# A helical minibinder against the flagellar chaperone FliS

The target was the flagellar secretion chaperone FliS from a Bdellovibrionales bacterium: MNNKKPINAYRTTQANTASRGTLLLMMYEGAIRFIRLAIAANEQGKHDEKLEKIKRARAIVQELQRTLDYEKGGSLAFQLDRLYGFVNNRLMRGSIEKEPKVLEEAIEVLQTLLGGWREAVQNFEHSDKAVQKTNK

The starting binder had 85 residues: MEELIEFFKENNEPESQLKILIALLDVLRIIIKFLEERLEEAEDDDDDDDDDIEEIKSELNSFKSNLKELISIIKKEKKKIKKKQ

In silico complex, binder last:
């Protein structure tokens, strides 16, 4: 029946390591890092470097968009697509505009989404968090 | 993403789904705030740029519609959790 969660918004390959969802979190973190590097390059007047970092961030966001699974994700996948579209728009404008405001907006959106995904992953791994073993 | 699918499938936890939906709600509010700030700036500018203002208004309306839809979904999910309790 409807035993499977409608939260399925992405197509993925199974990772061989780490906790579930780690790849998704790393993609968000990578995109945010590249945007921050673009802002730093912008402050230094390094426009070629700025454009390169924006391209890398866009590639990650586009991959997030491309891997959405609308059949299983339904409304969630549709909403995420809209939000990634906004982020892509801000990154495109950031390539042209001197001021980094639109890049900072992109970061705030991605960081808020990342926070939500982190909470969802932690909630699932509630018992697994106790298995921090002998961390010395 | 199959790892996330298996994660929620095995857990079958409405609470985890609700947390993600609330994060989406927070993002939609943030985007609406950014667009409202843009609209205010565009209306205060004496430029004859009515096309930009209408584009911002159209985008703002689209995200506000998405916000209304998401609030309805969240209310339904909260109802399901409450009913199970």
């Amino acid at each position: 029946m409807n035993n499977k969660k409608p939260i399925n918004a992405y197509r993925t390959t199974q990772a061989n390591t780490a906790s579930r969802g780690t790849l998704l979190l790393m993609m968000y973190e990578g995109a945010i890092r590249f945007i921050r590097l673009a802002i730093a390059a912008n402050e230094q007047g390094k426009h070629d470097e700025k454009l390169e970092k924006i391209k890398r961030a866009r590639a990650i966001v586009q991959e997030l968009q491309r891997t959405l699974d609308y059949e299983k994700g339904g409304s969630l996948a549709f909403q995420l697509d809209r939000l990634y579209g906004f982020v892509n728009n801000r990154l495109m404008r950031g390539s042209i505009e001197k001021e980094p405001k639109v890049l900072e907006e992109a970061i705030e959106v991605l960081q808020t989404l990342l926070g939500g995904w982190r909470e969802a992953v932690q909630n699932f791994e509630h018992s697994d968090k106790a298995v921090q073993k002998t961390n010395k | 993403m199959e790892e996330l699918i298996e994660f929620f499938k095995e857990n079958n936890e409405p609470e985890s789904q609700l947390k993600i939906l609330i994060a989406l709600l927070d993002v939609l509010r943030i985007i609406i705030k950014f667009l409202e700030e843009r609209l205010e700036e565009a209306e205060d500018d004496d430029d004859d740029d009515d096309d930009d203002i209408e584009e911002i208004k159209s985008e703002l309306n689209s995200f506000k519609s998405n916000l209304k839809e998401l609030i309805s979904i969240i209310k339904k999910e909260k109802k399901k959790i409450k009913k199970k309790q």

The site was mostly helical, with nonpolar FliS residues such as L76, L83, F86, V109, W117 and F124 alongside charged ones such as R20, R82, E108 and E119. Binder helix 2 made most of the contacts, helix 1 lay by target R20 and F124, and helix 3 reached target R82 and F86.

All structures and outcomes here were computed from models of the interface, not measured. Each variant was made from, and compared with, the best design so far, called the incumbent. Mutations are always in the binder.

## 1. E15T and E41Q

Binder E15 grazed target N123, and binder E41 formed a salt bridge with target K101. Predicted affinity was essentially unchanged, and the incumbent stayed. T15 and Q41 only brushed those same partners, suggesting that the bridge contributed little.

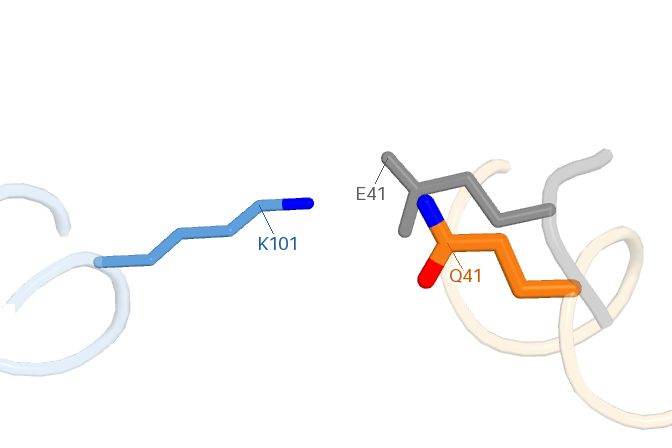
E41Q beside target K101, with the old side chain gray, the new one orange and target residues blue. Dashes in these pictures mark polar contacts in a single prediction; a bond that most other predictions lack is treated as absent in the text.

## 2. I30V and I31M

I30 rested on target E108 and T112, and I31 on target F86 and V109. The calculation strongly disfavored this pair. No reliable pose emerged, so contacts could not explain the loss, though the longer methionine may have fitted poorly.

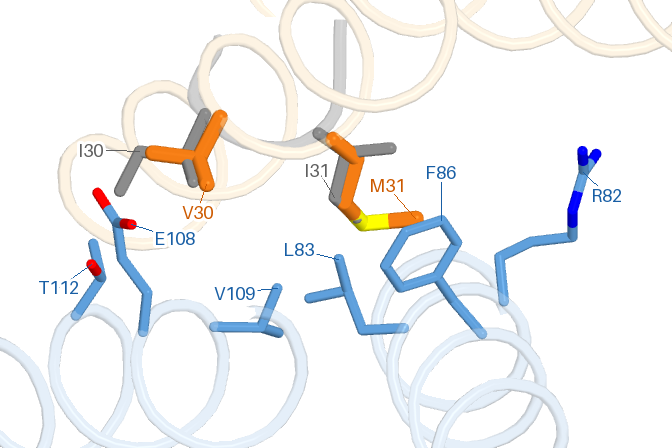
I31M and I30V among target F86, E108, V109 and T112.

## 3. K19E and L35D

K19 lay against target E119 and N123, while L35 skimmed target F86. Predicted affinity fell. The variant could not be placed with confidence, but carboxylates beside a glutamate and an aromatic ring were plausible liabilities.

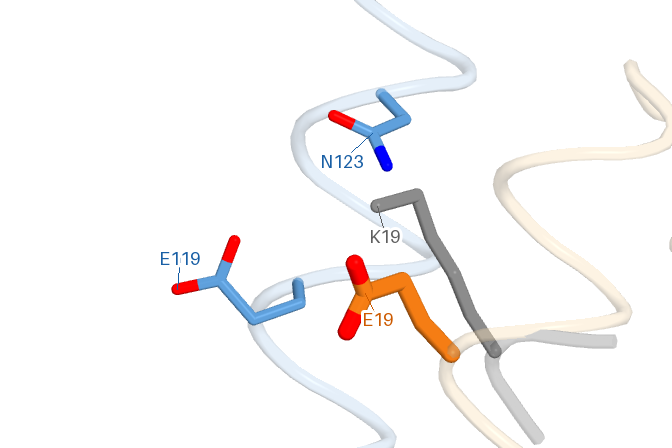
K19E beside target E119 and N123.

## 4. E6A

E6, in helix 1, made only marginal contact with target R20. Alanine was predicted to stabilize the complex and was carried forward. A6 met target K72 and binder I5 reached target G73, while binder N11 left target F124. The small, helix-favoring residue may have let helix 1 settle differently.

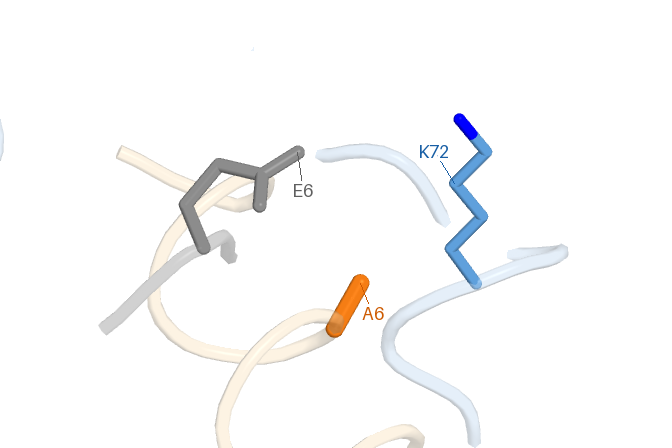
E6A near target K72, with the old binder laid onto the new pose.

## 5. E2F and E13H

Both positions lay in loops: E2 touched target T67, L68 and D69, and E13 had no steady partner. The variant was a better predicted binder and became the incumbent. F2 now contacted target L24, and H13 met target F124 and S127. Either ring may have helped by covering nonpolar surface.

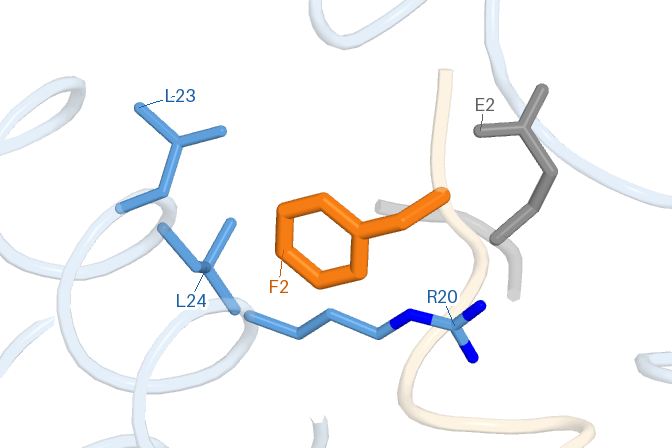
E2F near target R20, L23 and L24, with the old binder laid onto the new pose.

## 6. F7Y

F7, in helix 1, sat against target T17 and F124. The calculation was indifferent to tyrosine, so phenylalanine stayed. Y7 kept both partners, and its hydroxyl apparently added nothing.

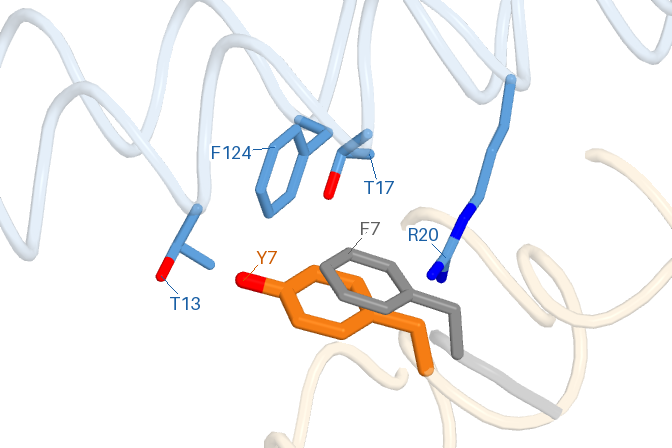
F7Y beside target T17, R20 and F124.

## 7. L4I and I30K

L4 touched target W117, and I30 touched target E108 and T112. Predicted affinity rose sharply, and both mutations were kept. I4 spanned target L24 and W117, while K30 formed a salt bridge with target E108 and a hydrogen bond to target T112. Binder L24 also gained contact with target W117. Closer nonpolar packing, charge pairing or both could have been responsible.

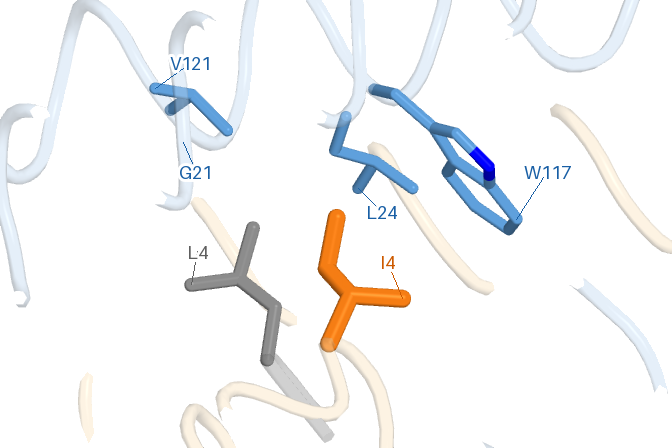
L4I among target G21, L24, W117 and V121.

## 8. K19S and F34S

K19 formed a salt bridge with target E119, and F34 covered target F86, E105 and E108. This was a much poorer predicted binder. S19 hydrogen-bonded to target N123 and S34 to target E105, probably too little compensation for losing a charge pair and a broad aromatic contact.

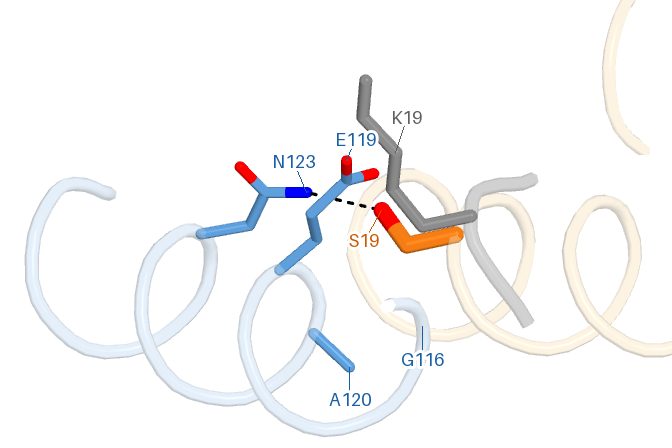
K19S near target E119, A120 and N123.

## 9. K9I

K9, in helix 1, lightly touched target K72 and G73. Isoleucine was predicted to destabilize the complex. I9 settled on target G73, but the binder's first three residues each lost a contact, so rearrangement of that loop may have outweighed the local gain.

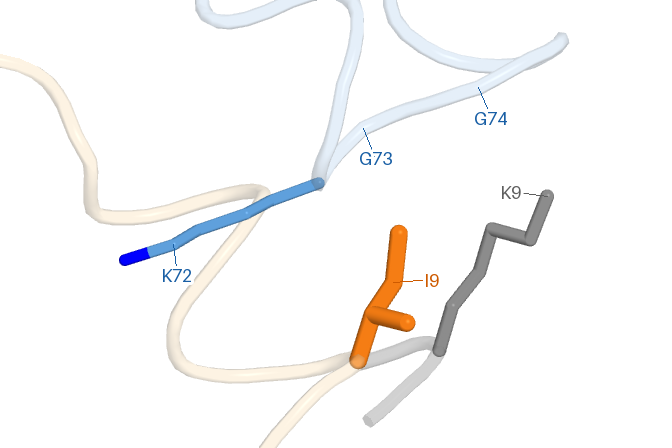
K9I beside target K72, G73 and G74.

## 10. F2D and L35M

F2 lay across target R20, G21 and L24, and L35 grazed target F86. Predicted affinity was lower. D2 moved to target L68, while M35 remained peripheral. Loss of the aromatic contact was a likely cause, though it was not isolated.

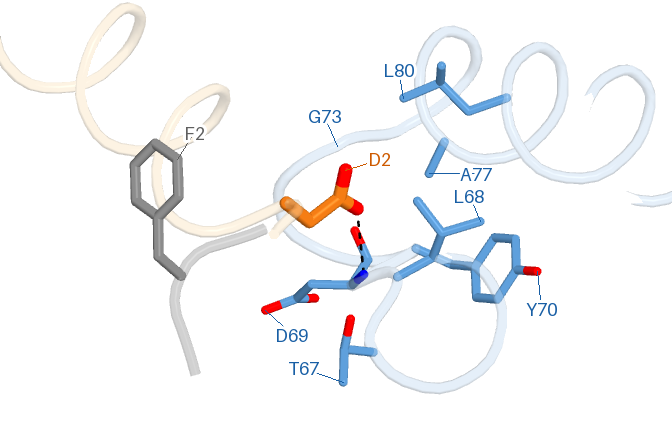
F2D near target T67, L68 and D69, with the old binder laid onto the new pose.

## 11. E10D and V27H

E10 formed a salt bridge with target K72, and V27 nestled among target L83, V109, T112 and L113. Predicted affinity fell steeply. The binder's placement was uncertain, but a bulky, polar histidine would plausibly suit that largely nonpolar pocket badly, and the shorter aspartate might have strained the bridge.

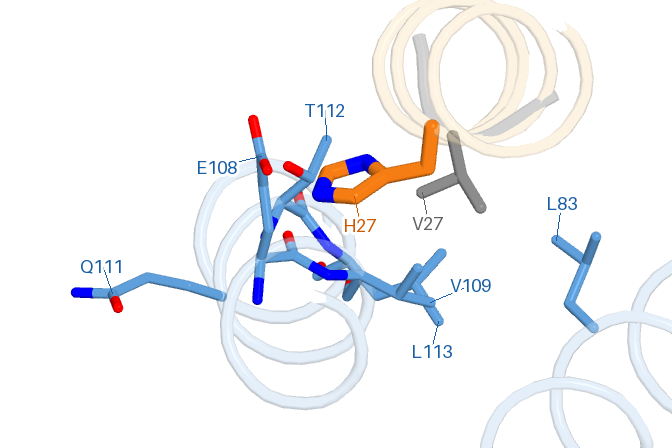
V27H among target L83, V109, T112 and L113, with the variant laid onto the earlier pose.

## 12. I31V and N66D

I31 contacted target F86 and V109, and N66, in helix 3, rested on target Q79. The calculation favored the variant, which became the incumbent. V31 retained only target F86. D66 added a backbone hydrogen bond with target Q79 and a salt bridge with target R82, which lost its hydrogen bond to binder S62. The new charge pair offered a reasonable explanation, but valine may have contributed.

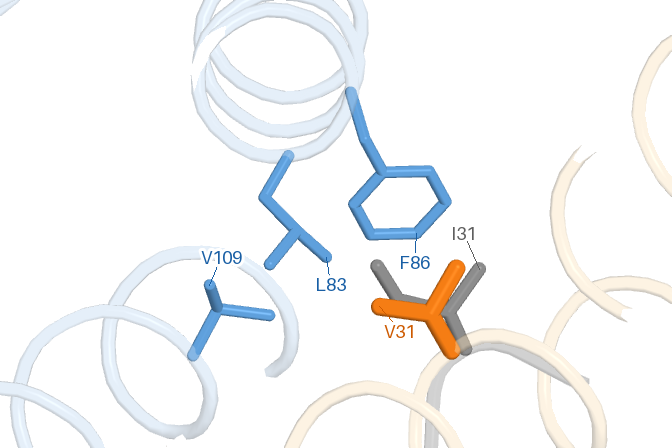
I31V beside target L83, F86 and V109.

## 13. I20V

I20, in helix 2, leaned on target W117 and A120. Predicted affinity held level, and isoleucine was retained. V20 kept only the tryptophan contact, suggesting that the extra methyl group was dispensable.

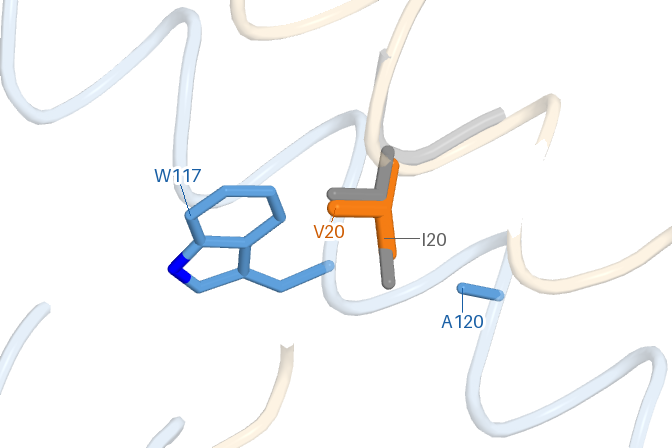
I20V beside target W117 and A120.

## 14. A23S and V27L

A23 lay against target W117, and V27 occupied the pocket of target L83, V109, T112 and L113. The pair was predicted to destabilize the complex greatly. S23 lost the tryptophan contact, L27 kept valine's partners, and binder F2 left target G21 and L24. Crowding by leucine or an ill-placed hydroxyl may have shifted the binder.

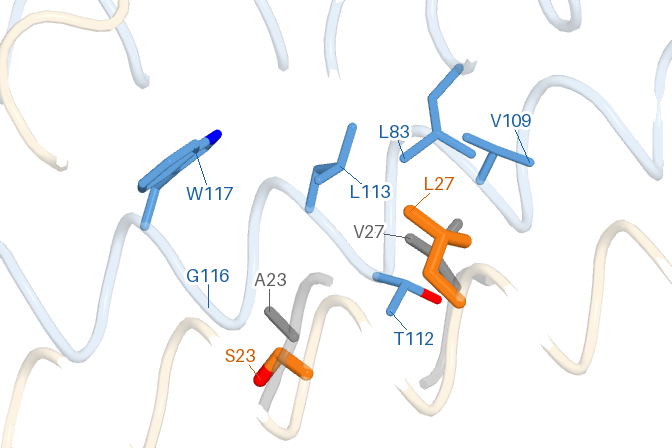
V27L and A23S among target L83, V109, T112, L113 and W117.

## 15. F2R and D66I

F2 covered target R20, G21 and L24, while D66 engaged target Q79 and R82. The result was a poorer predicted binder. R2 turned to target T67, L68 and D69, and I66 kept its neighbors without the polar bonds. Either the missing ring or the missing carboxylate could account for this.

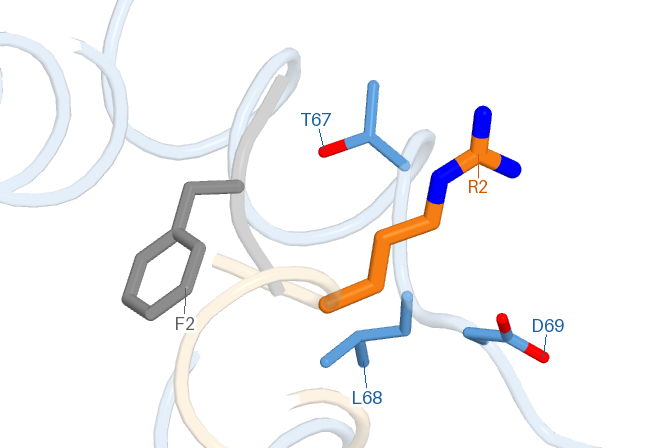
F2R near target T67, L68 and D69, with the old binder laid onto the new pose.

## 16. F2G and V31D

F2 rested on target R20, G21 and L24, and V31 on target F86. Predicted affinity was far lower. No dependable pose was found; removing a ring and pressing a charge against nonpolar surface were both probably costly.

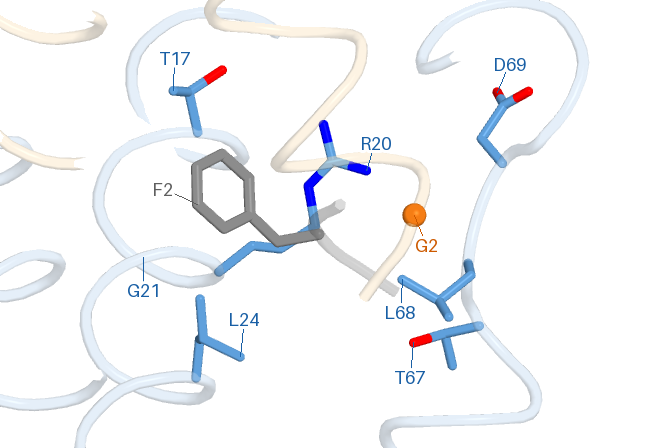
F2G near target R20, G21 and L24, with the variant laid onto the earlier pose.

## 17. K30I and E69S

K30 made polar bonds to target E108 and T112, and E69, in helix 3, hydrogen-bonded to target S75 and Q79. Predicted affinity scarcely moved, and the incumbent stayed. I30 lay against lysine's former partners, while S69 only skimmed target Q79. These polar bonds therefore seemed dispensable, hinting, without proof, that L4I mattered more than I30K in variant 7.

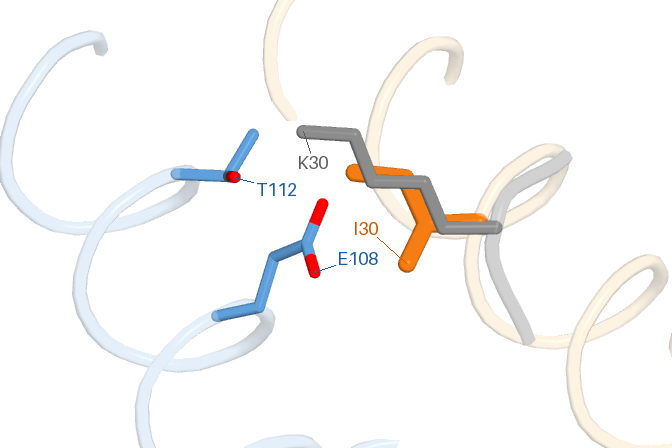
K30I beside target E108 and T112.

## The final design

Variant 12 was the best overall, with far higher predicted affinity than the start and a confidently modelled interface. It carried E2F, L4I, E6A, E13H, I30K, I31V and N66D.

Its sequence was: MFEIIAFFKENNHPESQLKILIALLDVLRKVIKFLEERLEEAEDDDDDDDDDIEEIKSELNSFKSDLKELISIIKKEKKKIKKKQ

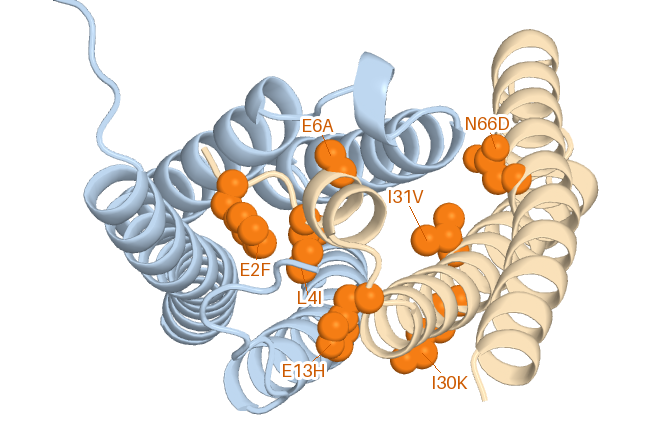
The final complex, with FliS pale blue, the binder pale orange and the side chains that differ from the start as orange spheres.

## What FliS wants from a binder

The predictions favored a closely fitted nonpolar face on helix 2: small A23 against target W117, compact V27 in the pocket by target L83 and L113, and V31 and aromatic F34 on target F86. Near the binder's N-terminus, they favored aromatic F2 and branched I4 by target L24, and alanine at position 6. H13 added a ring beside target F124.

Around this core, favored designs paired binder K19 with target E119 and binder D66 with target R82. Charges at binder positions 30, 41 and 69 appeared optional, and positions 7 and 20 tolerated conservative changes.

The calculation disfavored isoleucine at position 9, along with variants that removed the ring at 2 or 34, enlarged 27, placed serine at 23 or methionine at 31, or introduced an acid at 19, 31 or 35. Most of these mutations came in pairs, so their individual roles remain inferences.